# Minibinder changes against the I/LWEQ domain-containing protein

Target, the I/LWEQ domain-containing protein: MADEALMKSGLYVDAYNKVRLLQPDIADASNEIVEEAREIVNKLNTFSNATEAIIKTFDGLATIVEGEKIRAMSSRNALKTADTQHIAHEEQLQILIREREVELERLHAELESTQRQEYALKEYLQKFLSP

Starting binder: LVEQLEEAIELGKEITADLRSFIKKLEEYDGEHPSPDARMLIRISRGIIASLEKTIPILEELTEEQKEEERRRRNS

Folding the sequences together gives this model.
Amino acid sequence: MADEALMKSGLYVDAYNKVRLLQPDIADASNEIVEEAREIVNKLNTFSNATEAIIKTFDGLATIVEGEKIRAMSSRNALKTADTQHIAHEEQLQILIREREVELERLHAELESTQRQEYALKEYLQKFLSP
Amino acid sequence: LVEQLEEAIELGKEITADLRSFIKKLEEYDGEHPSPDARMLIRISRGIIASLEKTIPILEELTEEQKEEERRRRNS
Repeated sequence: MADEALMKSGLYVDAYNKVRLLQPDIADASNEIVEEAREIVNKLNTFSNATEAIIKTFDGLATIVEGEKIRAMSSRNALKTADTQHIAHEEQLQILIREREVELERLHAELESTQRQEYALKEYLQKFLSP
Repeated sequence: LVEQLEEAIELGKEITADLRSFIKKLEEYDGEHPSPDARMLIRISRGIIASLEKTIPILEELTEEQKEEERRRRNS
């Protein structure tokens, strides 16, 4: 009864008979908002960790591919040969490696942006909980 | 690797959908009880969506490239 009148004015009485600024309906809505935000932050953290692992895997693969290229070049040289097909293949691999590096740099930059905004979301959730 | 990429893409899309729903709830909250904090959360959430909408296509490009590369290795 008194809680309803106080709630319309933005106040309520809690279990300890303290007048509080936040209405029960607003407090319930705030709790739902915080729970959804926590789930989102957890998923963002999982996404960030997964994306970092993917970047590391691609870096490792690029190292392996570069090693395969060096061994192929050495083997061709040992057998003699100005084989133009082998030279063109090596250049094509080099282009693909560079293209992959650009994509990974873009991915890393976007991941950093996402991580900064995740921190901002966490920080504002703390303010939302603390009057 | 391809599986990891596809899982990350699906999670990114799920987060994007969750953020859109979250913004909608914040907009309703702000409409009934004007709140600078709710508006800031909306702004941050939109920023994260923008980042994810740039990130997901990069992951999709890497996925398709990796699938093609793995197909070439099996055929050589």

All structures and outcomes described here were computed predictions, and none was verified by measurement.

## L5->Y + E14->A

These binder changes seemed to hurt predicted binding relative to the starting design, which remained the reference (the best design so far). Y5 kept the leucine's contacts with target I54 and F58, but binder L1 lost target F58, and A14 gave up the salt bridge to target K43. Either change could have been responsible.

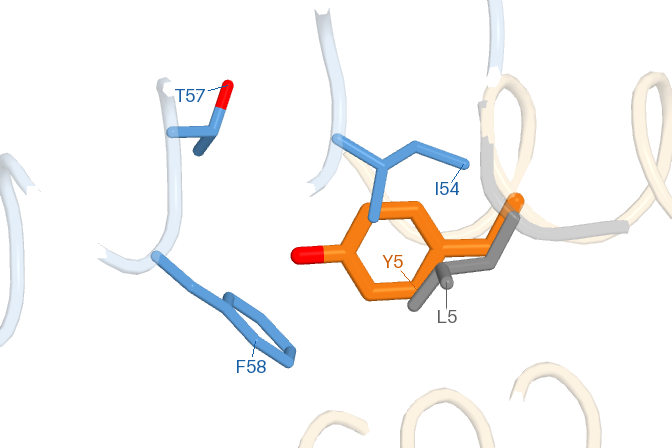
Binder L5->Y near target I54, T57 and F58, with the old side chain gray, the new one orange and target residues blue. Throughout, dashed lines are the polar contacts of just the one model drawn; some don't hold up in repeat predictions, and the text doesn't count them.

## D18->F + G47->P

This pair left the complex's predicted stability about unchanged and was not kept. Binder F18 traded a salt bridge with target K43 for contact with target E36 and E39. P47, in the binder's second helix, rested against target Q117 in place of a backbone hydrogen bond. Added packing may have offset the polar losses.

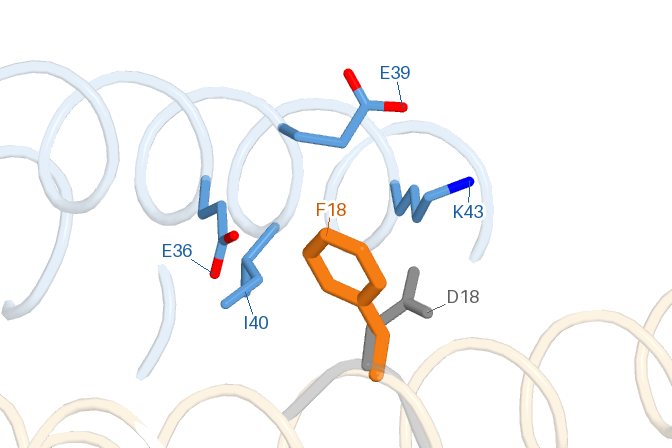
Binder D18->F with target E36, E39, I40 and K43.

## D18->Y + K25->H + K54->N

This mutant was predicted to bind on par with the reference, which stayed. Binder Y18 lay across target E36, E39, I40 and K43, H25 hydrogen-bonded to target E36, and N54 still touched target E110. The salt bridges from binder positions 18 and 25 thus appeared replaceable.

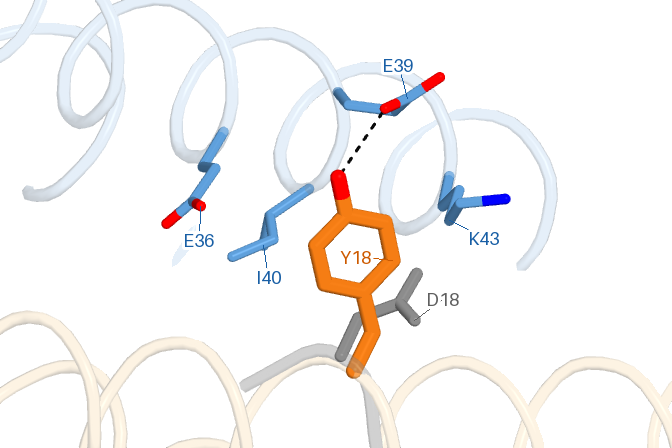
Binder D18->Y with target E36, E39, I40 and K43.

## L5->V + E14->I

Modelled recognition of the target was intact, and the reference stood. The smaller binder V5 still reached target I54 and F58, while I14 only grazed target K43, without a salt bridge. Elsewhere, binder Y29 gained a hydrogen bond to target S30.

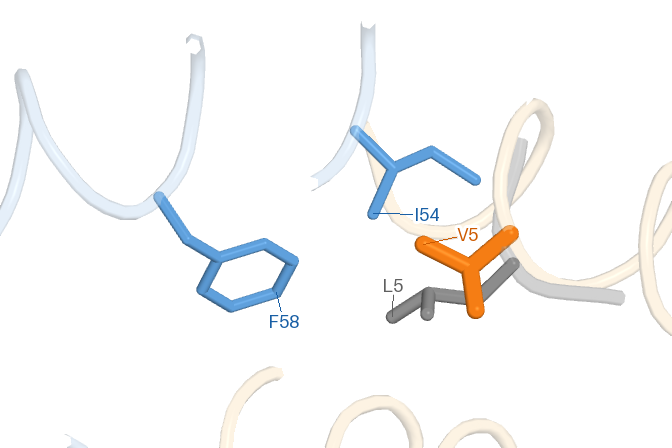
Binder L5->V beside target I54 and F58.

## E14->K + I15->R

These changes seemed to hurt predicted binding badly and were dropped. Binder I15 had packed against target K43, L44 and F47; R15 kept only K43, and K14 made no stable contact. Binder L11 and D18 also lost packing. Adding positive charges near a lysine while removing hydrophobic contact probably explained the decline.

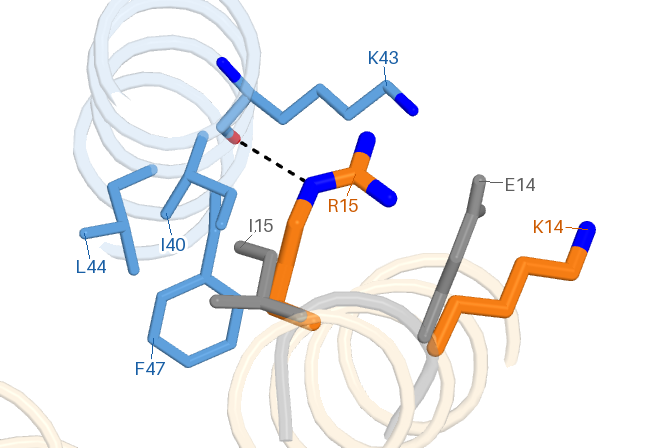
Binder E14->K + I15->R with target I40, K43, L44 and F47.

## A8->L + I15->M + L62->H

The predicted outcome was a greatly destabilized complex, and the mutant was discarded. It could not be placed reliably on the target, so no new contacts explained the result. In the reference, binder A8 sat near target F47 and I54, I15 touched target L44 and F47, and L62 met target F58 and E103.

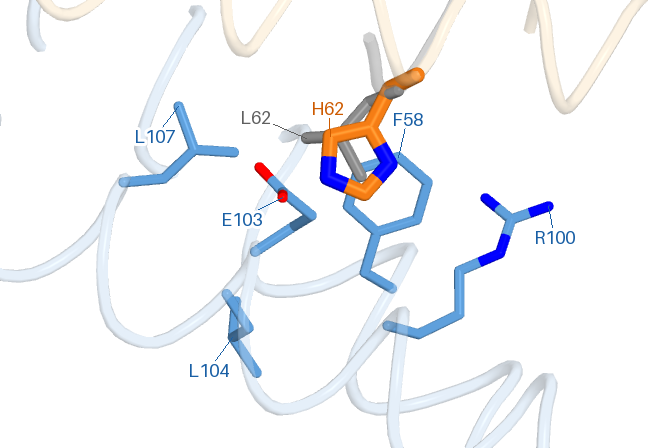
Binder L62->H with target F58, E103, L104 and L107.

## L19->W + T55->Y

This mutant was predicted to be a far poorer binder than the reference and was set aside. Binder L19 had contacted target I40, and binder T55 target F47. The large rings may have crowded the interface, but the mutant's placement was too uncertain to tell.

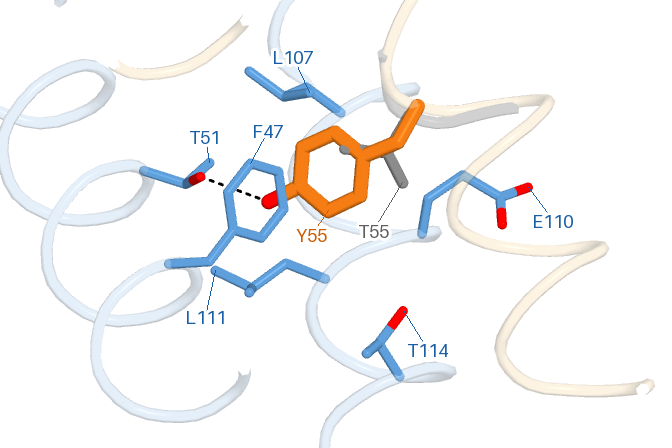
Binder T55->Y with target F47, L107, E110 and T114.

## L1->N + I48->N

Modelled recognition of the target was poorer, so neither change was kept. Binder N1 lost target F58 and only brushed target T57. N48 lost target L44 and L121, along with the backbone hydrogen bond to target Q117. A polar amide probably suited one or both hydrophobic sites poorly.

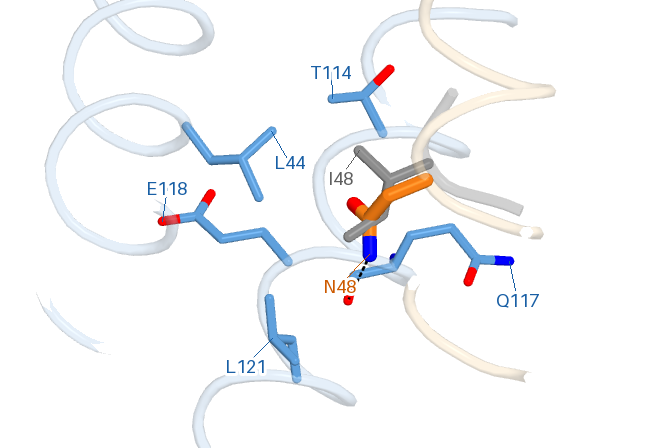
Binder I48->N with target L44, Q117 and L121.

## E14->Y + K25->Y + H33->F

These changes seemed to hurt predicted binding severely and were rejected. They replaced the binder's salt-bridge partners for target K43 and E36, and the loop histidine that touched target I26. With no dependable model of the complex, the cause remained unresolved.

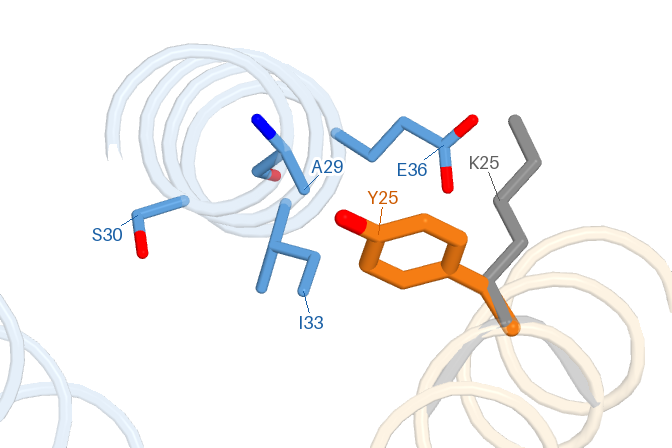
Binder K25->Y, overlaid on the earlier design's pose, with target A29, S30, I33 and E36.

## D18->S + F22->M

The computed outcome was a complex of similar stability, and the reference stayed. Binder S18 kept target I40 but lost the salt bridge to target K43, while M22 no longer reached target I33. Binder K25 perhaps compensated by touching that isoleucine and pairing with target E32.

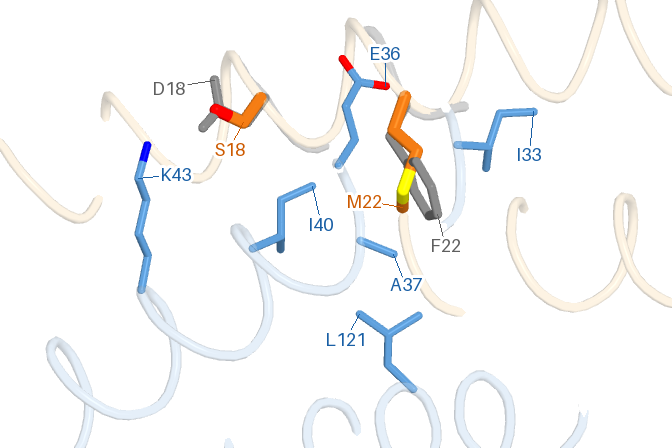
Binder D18->S + F22->M with target I33, E36, A37, I40 and K43.

## E65->Q

E65->Q left predicted binding level with the reference and was not adopted. The neutral amide removed both a salt bridge to target R100 and a like-charge approach to target E103, effects that may have cancelled. Binder Q66 picked up a hydrogen bond to target R100.

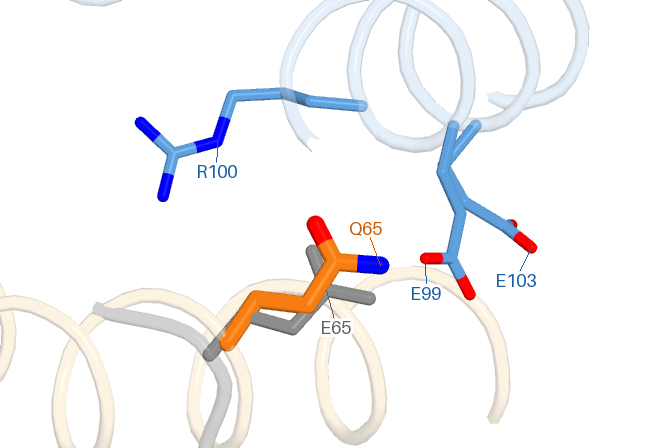
Binder E65->Q with target E99, R100 and E103.

## T55->Q

Modelled recognition of the target was better, and this mutant became the reference. Binder T55 had touched only target F47. The longer glutamine also reached target L107, E110 and L111, and hydrogen-bonded to target T114 and the E110 backbone, which plausibly explained the gain. Target E110 also gained a hydrogen bond from binder S51 and a salt bridge from binder K54, although binder E61 lost its bridge to target R106.

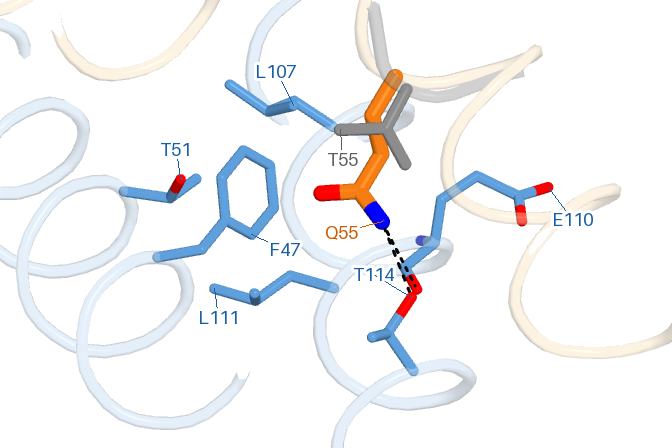
Binder T55->Q with target F47, L107, E110, L111 and T114.

## G47->M + Q55->S + E61->R

Together these changes seemed to do little to predicted binding, so the reference kept Q55. Binder S55 lost the glutamine's hydrogen bonds, and M47 packed against target Q117 instead of hydrogen-bonding to it. R61 turned a like-charge approach to target E103 into a salt bridge, possibly balancing those losses.

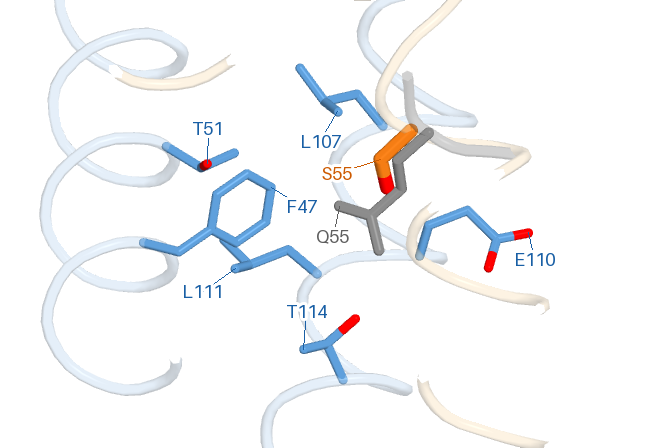
Binder Q55->S with target F47, L107, E110 and T114.

## I48->L

I48->L left the complex's predicted stability essentially unchanged and was not carried forward. Leucine preserved the contacts with target L44 and Q117, including the backbone hydrogen bond, and added target T114. The site apparently accepted either hydrophobic shape.

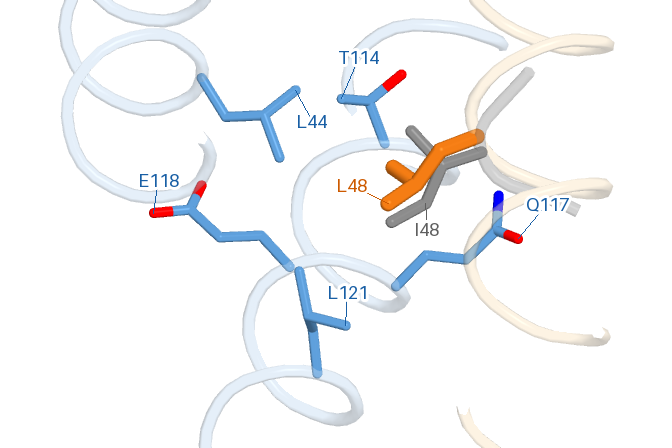
Binder I48->L with target L44, T114 and Q117.

## L26->A + L41->M

This mutant was predicted to bind better than the reference and replaced it. Binder M41 kept target L121, Y124 and F128 and also reached L125. A26 largely withdrew from target I33, while neighbouring binder K25 gained a salt bridge to target E32. The flexible methionine may have fitted its hydrophobic patch better, but neither change was tested alone.

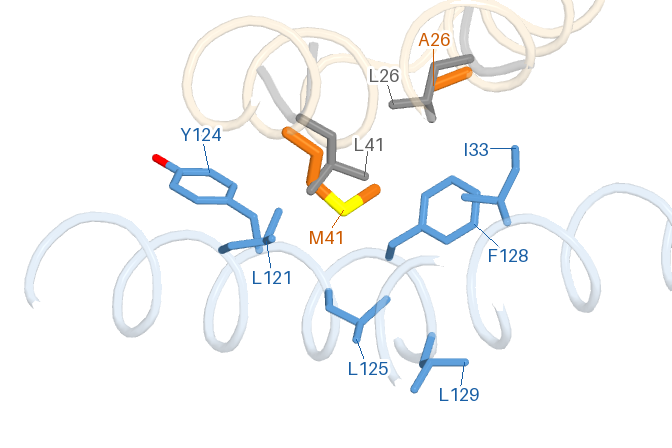
Binder L26->A + L41->M with target I33, L121, Y124, L125 and F128.

## L11->F + M40->W + E61->P

Modelled recognition of the target was poorer, and the reference held. Binder F11 still met target K43, T46 and F47, and W40 still met target Y124, so the rings found no new partners. P61 lost target E103, and binder L59 lost target F47. Proline, which lacks a backbone NH, may have disturbed the second helix.

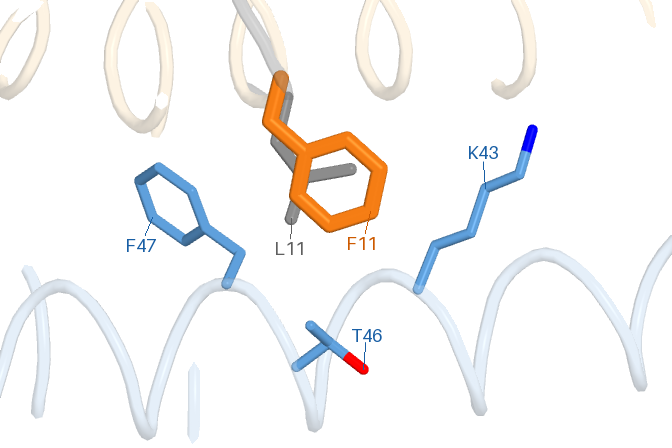
Binder L11->F with target K43, T46 and F47.

## L1->M + D37->P + Q55->S

These changes seemed to help predicted binding, and the mutant became the reference. Binder M1 kept target T57 and F58. P37, near the start of the second helix where proline is more easily accommodated, kept target K127 and F128 but lost Y124, and binder A38 gained target F128.

Binder S55 gave up the glutamine's hydrogen bonds, K54 lost its salt bridge, and S51 shifted hydrogen bonds toward target S113 and Q117. This mixed exchange did not clearly explain the gain.

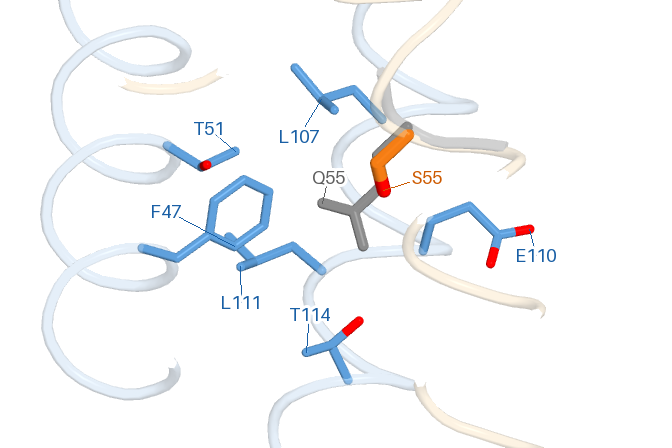
Binder Q55->S with target F47, L107, E110 and T114.

## L1->M + L26->A + D37->P + L41->M + T55->S

The best design overall carried these changes and was predicted to bind far better than the start, with a confidently modelled interface.

Final binder: MVEQLEEAIELGKEITADLRSFIKKAEEYDGEHPSPPARMMIRISRGIIASLEKSIPILEELTEEQKEEERRRRNS

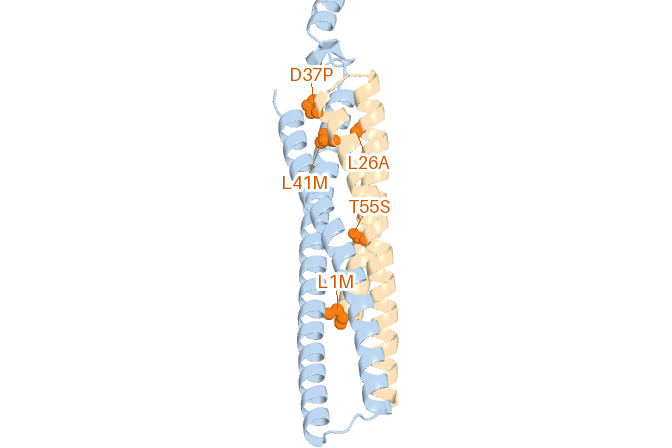
The whole final complex, with the target pale blue, the binder pale orange and side chains that differ from the start as orange spheres.

## What the predictions favored

The predictions favored hydrophobic packing along both binder helices. In the first, L5 covered target I54 and F58, L11 and I15 met target F47, and L19 and F22 met target I40. In the second, P37, M40, M41 and I44 covered the target patch around L121, Y124 and F128. Isoleucine or leucine at binder position 48 suited target L44, and binder L52, L59 and L62 extended the packing over target F47, L107 and F58.

Polar side chains suited the target stretch from E110 to Q117, where binder S51 made hydrogen bonds. Glutamine at binder position 55 was the only change predicted to help on its own, though serine served there alongside other changes. Binder E14, D18, K25 and E65 complemented target charges, but each salt bridge was lost in some mutant without a clear net cost.

The predictions disfavored positive charges at binder positions 14 and 15 together, asparagines at 1 and 48 together, and large rings at 19 and 55 together. Other sets that added bulk or a mid-helix proline at 61 also fared poorly, although rings at 18 and proline at 47 were tolerated. Because the harmful changes all came in groups, these cautions applied to the combinations rather than to any single residue.